# Mutating a nanobody against a cold-shock domain

An exposed sheet of aromatic side chains bordered by charges poses a two-part problem: a binder must cover the rings closely while satisfying the polar groups around them. The target here, a cold-shock DNA-binding domain protein from Desulfobacterales, presents such a surface to a 120-residue nanobody. All structures and binding outcomes described here are computational predictions, not measurements.

Target sequence: MEGRIKWYNEKKKYGFITTEEHGDIFLYHKNIKEFGHFGFQEDDLVSFDLKTTPQGKQAMNVRPVKAY

Starting nanobody: QVQLVETGGGLVQAGGSLRLSCAASGNISSIDIMGWFRQAPGKQRELVAAIADGRYTIYADSVKGRFTISRDNTKGSVYLQMNSLKPEDTAVYYCAALEVTDEEFGFQYWGRGTQVTVSS

Modelled complex:
């Protein structure tokens, strides 16, 4: 599925992804497979697998979405 | 070592409002995320709302537009304003806190919980 970077703190290595259908989703550095060219910027489009846990929704296998 | 104490729970009629408070003490400068969870009888505990870096908020879909999380930056207190309450919001509400590490992502500190009951 896809979402947009709400923010990402490179020093603390976590952030959030926002989606239309699933709301805001935790982003943790160990779940990032590939960063964009300039890291992650607000509003960058990413693809990921949604993991629902008792501690909230986390994004898995996060990658930037390439434009065509 | 972080201690969390919830207040503000109670009984309210559907459509009503409650404000939960969470007082945090101890080494609170290391906390990256604070949030509210709830657990209804027979259900898994679920995230309701969280606030990161003192300003970035997230919400469960079921509470968006009705609940608002906020933080007092000077005292480390976190609040949950709950409006338009429904019977399905009935649960024990827990304050929780998370220090992000290189090894894992998960809430480590938990309050005792406060009961919220919404009658029809």
């Amino acid at each position: 599925m896809e979402g947009r970077i709400k923010w990402y703190n490179e020093k603390k290595k976590y952030g959030f992804i926002t989606t239309e259908e699933h709301g805001d989703i935790f982003l943790y550095h160990k779940n990032i497979k590939e960063f964009g060219h300039f890291g992650f910027q607000e509003d960058d489009l990413v693809s990921f697998d949604l993991k629902t846990t008792p501690q909230g929704k986390q994004a898995m296998n996060v990658r930037p979405v390439k434009a065509y | 070592q972080v201690q969390l104490v919830e207040t503000g729970g109670g009984l309210v009629q559907a459509g009503g409002s409650l404000r939960l408070s969470c007082a945090a003490s101890g080494n609170i400068s290391s906390i990256d995320i604070m949030g509210w969870f709830r657990q209804a009888p027979g259900k898994q505990r679920e995230l309701v709302a969280a606030i990161a870096d003192g300003r970035y908020t997230i919400y469960a879909d079921s509470v968006k537009g009705r609940f608002t999380i906020s933080r007092d930056n000077t005292k480390g207190s976190v609040y949950l304003q709950m409006n338009s309450l429904k019977p399905e919001d009935t649960a024990v509400y827990y304050c929780a806190a998370l220090e992000v590490t290189d090894e894992e992502f998960g809430f480590q500190y938990w309050g005792r919980g406060t009961q919220v009951t919404v009658s029809s």

Residues are numbered sequentially along each chain, without an antibody numbering scheme. In the starting model, the nanobody's CDR2 lies against target W7 and F16, its CDR3 against target Y14, F26 and Y28, and its CDR1 beside target K12 and Y14. Each candidate is made from the best design so far, the parent, and compared with it. All mutations are in the nanobody.

## Y59F

Y59F removes the hydroxyl from a CDR2 tyrosine that has no lasting contact with the target. It does not appreciably change predicted binding. The phenylalanine makes no steady contact either, so there is probably little to gain or lose, and the parent is kept.

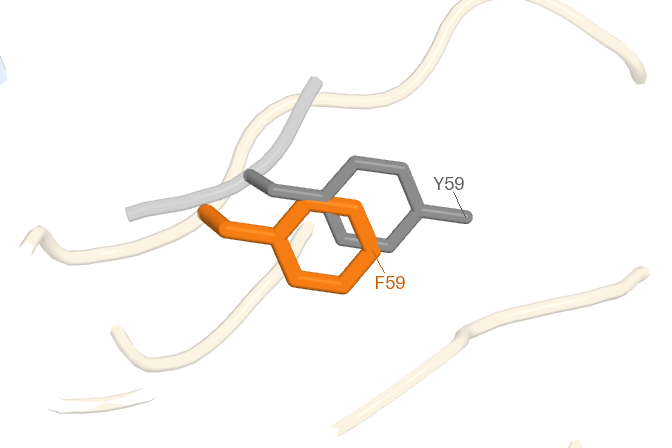
Y59F is shown with the old side chain gray and the new one orange; no target residue, blue in these close-ups, is near enough to be drawn. In every panel, a dashed line is a polar contact in that particular model; the description keeps to bonds found in a majority of the models.

## I58L

I58 of CDR2 rests against target F16, D24 and F26. Predicted binding after I58L is better than that of the parent. Leucine keeps these contacts and reaches target I25, while nanobody Y59 gains backbone hydrogen bonds to target D24 and nanobody K64 a salt bridge with it. The salt bridge from nanobody D102 to target K13 is lost. Moving the branch point away from the backbone may let CDR2 settle closer. I58L is carried forward.

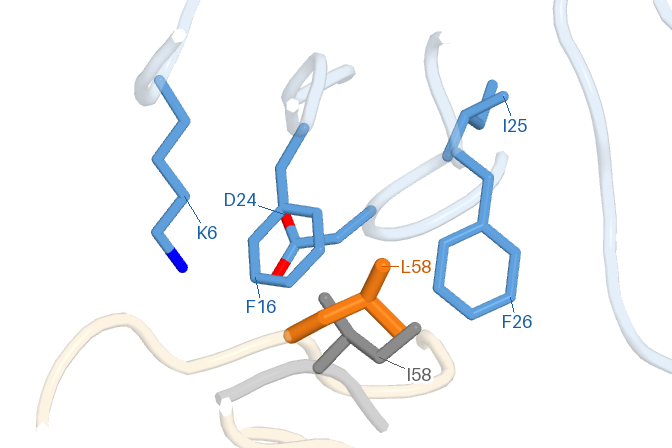
I58L is shown with target K6, F16, D24, I25 and F26.

## L58N/E104F

This candidate replaces L58, which touches target F16, D24, I25 and F26, and CDR3 residue E104, which makes a backbone hydrogen bond to target Y28. The pair is predicted to weaken the interaction greatly. N58 hydrogen bonds to target K6 but leaves I25 and F26, and F104 only grazes target Y28 and Q55. Nanobody L47 and A52 also lose packing. Poorer cover of the aromatic face is a plausible cause, though the blame cannot be divided from this candidate alone.

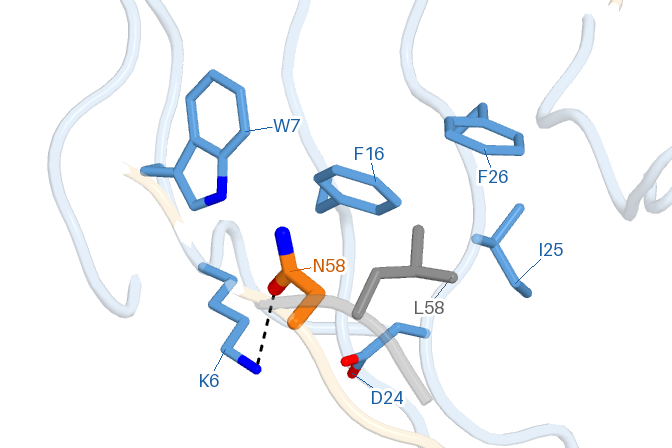
L58N is shown with target K6, W7, F16, D24, I25 and F26.

## F105L/F107L

In CDR3, F105 lies against target Y14, F26 and Y28, while F107 touches target F26 and makes a backbone hydrogen bond to target Q55. F105L/F107L leaves the computed hold on the target much looser. No reliable bound arrangement emerges, so new contacts cannot be described. Removing both rings may take away too much nonpolar surface.

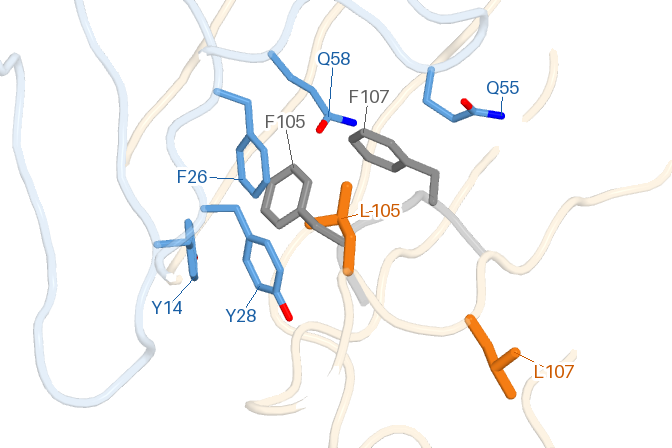
F105L/F107L is shown with target Y14, F26, Y28, Q55 and Q58.

## T57L/F107L

Here F107L, at the contact with target F26 and Q55, accompanies a change to CDR2 residue T57, which has a backbone hydrogen bond to target K6. With both in place, the nanobody is predicted to underperform the parent by a wide margin. Its position on the target is again uncertain. Suspicion falls on the shared F107L, although T57L may also contribute.

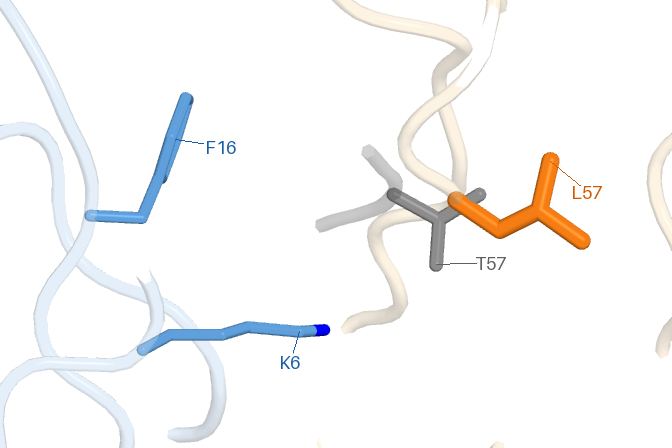
T57L is shown with target K6 and F16.

## D102W

D102W puts a large ring at a CDR3 position that makes backbone hydrogen bonds to target Y28 and H29. It hurts predicted binding. The tryptophan keeps those bonds and lies against target K13 and H29, but nanobody E103 loses a hydrogen bond to target Y28 and its salt bridge with target K30. Nanobody Y59 also loses a bond to target D24. An acid probably suits this lysine-rich edge better than added bulk.

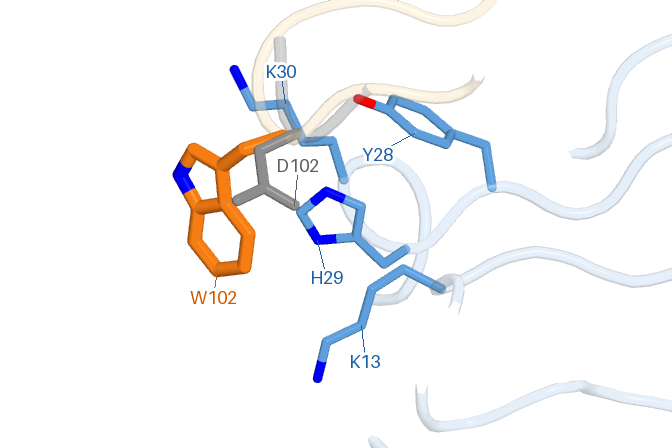
D102W is shown with target K13, Y28, H29 and K30.

## L58V

L58V shortens the side chain that spans target F16, D24, I25 and F26. Binding is expected to be worse than that of the parent. Valine reaches only F16 and D24, and the backbone bonds from nanobody T57 and Y59 to target K6 and D24 disappear. Despite gains elsewhere, the shorter side chain seems to seat CDR2 less well.

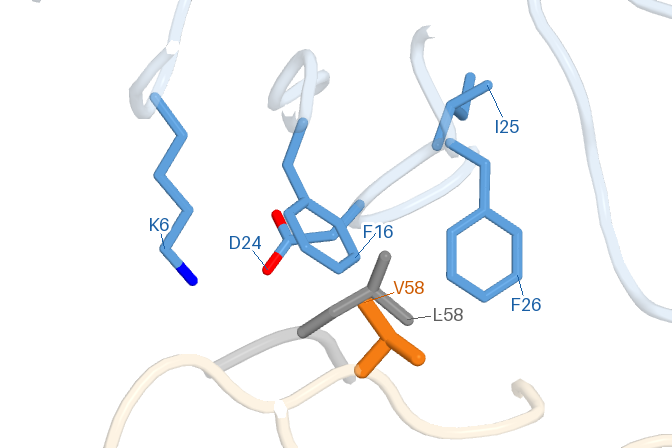
L58V is shown with target K6, F16, D24, I25 and F26.

## L58A

L58A reduces the same leucine, over target F16 and F26, to a methyl group. The modelled interaction weakens. Alanine loses target I25 and F26, while nanobody L47 parts from target G56 and nanobody A52 from target F16. The likely cost is space left unfilled above the rings.

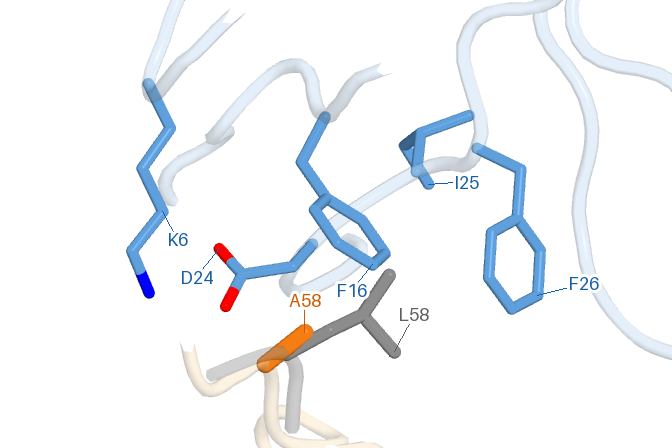
L58A is shown with target K6, F16, D24, I25 and F26.

## L58N

L58N alone sets an amide of roughly leucine's size into that contact. It leaves the predicted hold looser. Asparagine touches target F16 and F26 and hydrogen bonds to the backbone of target D24, but nanobody Y59 and K64 lose their bonds to D24. A polar group appears to be a poor substitute here. The decline is smaller than with L58N/E104F, suggesting that E104F adds a cost in that pair.

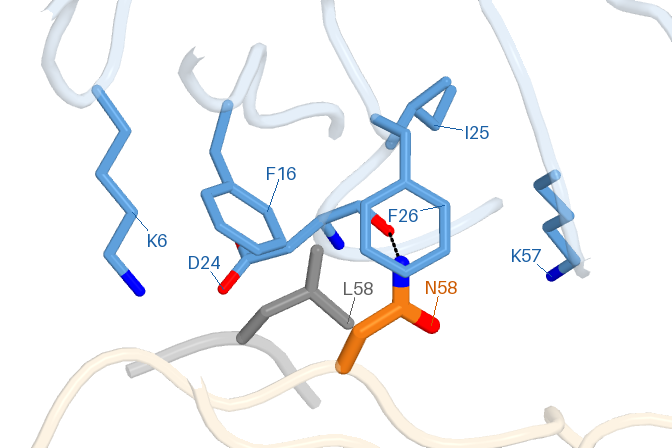
L58N is shown with target K6, F16, D24, I25, F26 and K57.

## Y56R/Y59F

In CDR2 of the parent, Y56 rests on target W7, and Y59 bonds through its backbone to target D24. With Y56R/Y59F in place, the nanobody is predicted to outbind the parent. R56 stays on W7 and F59 keeps the backbone bonds. Nanobody D53 gains contact with target W7 and nanobody D61 with target G23, while nanobody V100 leaves target Y28.

Arginine can form a cation–π interaction with tryptophan, which may explain the gain. Y59F alone was neutral, but in a parent where it made no contact, so the credit cannot be firmly assigned. Both mutations are carried forward.

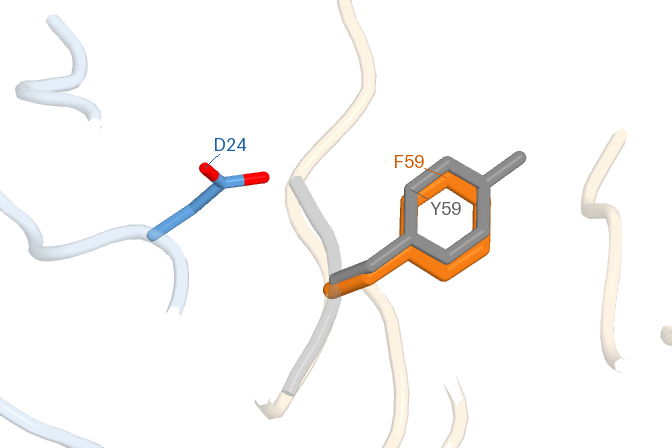
Y59F is shown with target D24.

## E104S

E104S removes a charge from the CDR3 position whose backbone bonds to target Y28. Predicted binding is essentially unchanged. Serine preserves the hydrogen bond, suggesting that the carboxylate contributes little. The parent is kept.

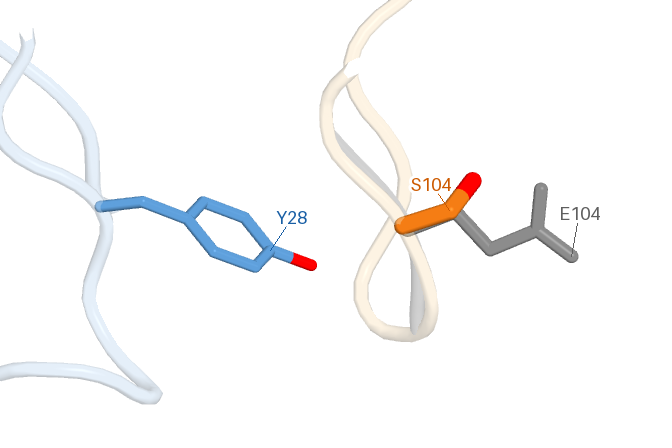
E104S is shown with target Y28.

## L98A

L98, near the start of CDR3, has no persistent contact with the target. Computed binding after L98A is better than that of the parent. Alanine makes no contact either, but nanobody D32 gains a backbone hydrogen bond to target Y14, K64 a hydrogen bond to target T18, and V100 renewed packing on target Y28. Nanobody L58 loses target I25, so that contact seems dispensable. The effect is presumably indirect, perhaps giving the loops room to settle. L98A is carried forward.

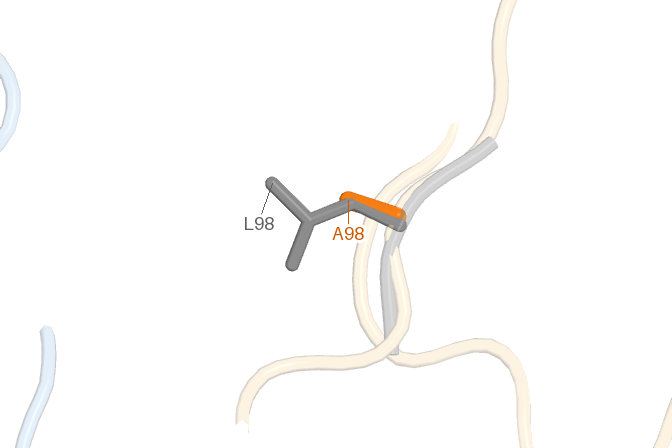
L98A is shown, with no target residue near enough to be drawn.

## A52Y/V100I

A52 of CDR2 sits among target W7, Y14 and F16, while V100 of CDR3 touches target Y14 and Y28 and has a backbone bond to target K12. A52Y/V100I is predicted to weaken the interaction severely. The model yields no trustworthy complex. Crowding by tyrosine among three rings is a reasonable guess, but neither mutation is tested alone.

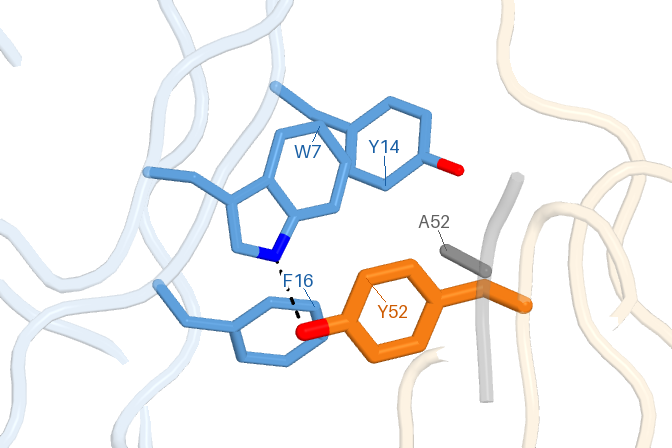
A52Y is shown with target W7, Y14 and F16.

## F105L

F105L, now by itself, replaces the ring that meets target Y14, F26 and Y28. It leaves the predicted hold about as it was. Leucine touches all three, although nanobody D102 loses its salt bridge with target K13. Nonpolar bulk apparently suffices here, which points toward F107L as the trouble in F105L/F107L, albeit in a different parent. The mutation is not adopted.

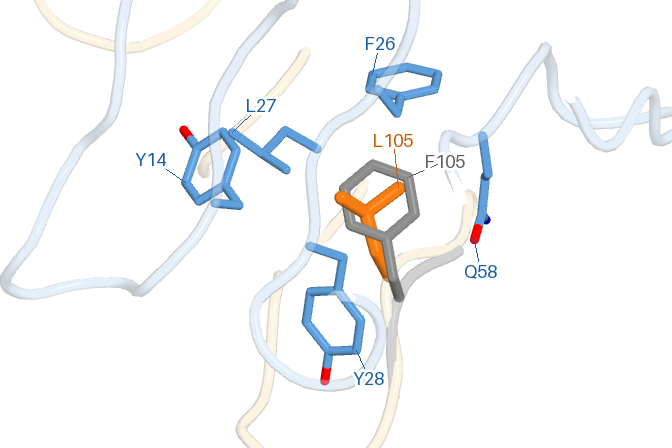
F105L is shown with target Y14, F26, L27, Y28 and Q58.

## I33M/L58Y

I33 of CDR1 touches target Y14, and L58 touches target F16, D24 and F26. With I33M/L58Y in place, the nanobody is predicted to fall far short of the parent. M33 adds contact with F26, but Y58 loses it. Nanobody F59 forfeits its bonds to target D24, and nanobody D53 leaves target W7. Tyrosine may be too large to seat CDR2, though methionine could share responsibility.

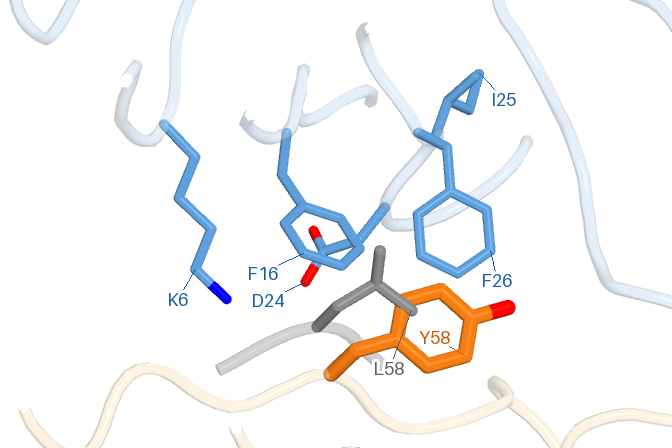
L58Y is shown with target K6, F16, D24, I25 and F26.

## L58F/F59Y

This pair puts a ring in place of L58, over target F16, D24 and F26, and restores the hydroxyl at position 59, whose backbone bonds to target D24. It hurts predicted binding. F58 adds target I25 and Y59 keeps its bonds, yet nanobody D61 and K64 leave target G23 and nanobody D32 loses its bond to target Y14. The larger side chain may shift the nanobody, but its effect is not separated from that of F59Y.

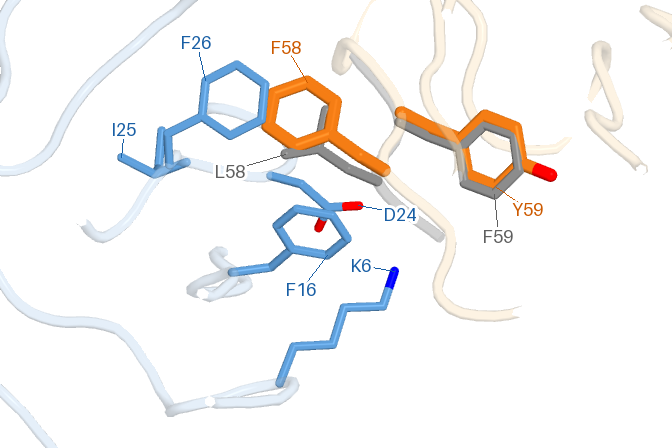
L58F/F59Y is shown with target K6, F16, D24, I25 and F26.

## V100R/F107W

Two CDR3 residues are enlarged: V100, beside target K12, Y14 and Y28, and F107, against target F26 and Q55. Predicted binding after V100R/F107W is far worse than that of the parent. No dependable placement is found. Arginine may be repelled by the nearby target lysines, or either side chain may simply not fit.

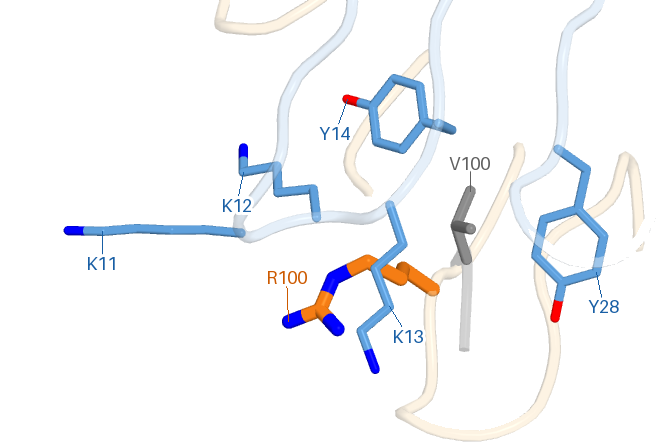
V100R is shown with target K11, K12, K13, Y14 and Y28.

## The resulting design

The best design carries Y56R/I58L/Y59F/L98A. It is predicted to bind far better than the starting nanobody, with moderate confidence in the modelled interface.

Final sequence: QVQLVETGGGLVQAGGSLRLSCAASGNISSIDIMGWFRQAPGKQRELVAAIADGRRTLFADSVKGRFTISRDNTKGSVYLQMNSLKPEDTAVYYCAAAEVTDEEFGFQYWGRGTQVTVSS

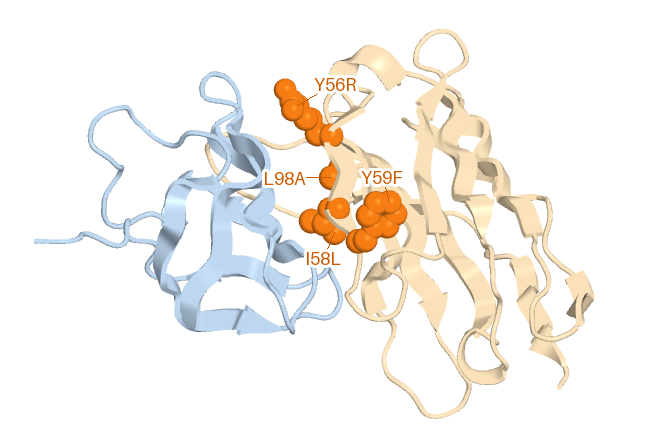
The final complex is shown with the target pale blue, the nanobody pale orange and the side chains that differ from the start as orange spheres.

## What this target wants from a binder

The predictions favor closely fitted cover of target W7, Y14, F16, F26 and Y28. The clearest preference is for leucine at nanobody position 58, where smaller, polar and β-branched residues fare worse, as do both pairs that introduce a ring. Position 105 accepts phenylalanine or leucine. Arginine at 56, against target W7, is favored together with F59, and alanine is preferred to leucine at 98, which makes no direct contact.

Around the rings, the favored design keeps backbone hydrogen bonds from nanobody positions 57 and 59 to target K6 and D24, and from 101–104 to target Y28. Nanobody D32, D102 and E103 pair with target K12, K13 and K30, and nanobody K64 with target D24. Position 104 tolerates serine, but tryptophan at 102 is disfavored. Nanobody A52, V100 and F107 are best left alone, since every candidate altering them is predicted to bind far worse, although each is changed only within a pair.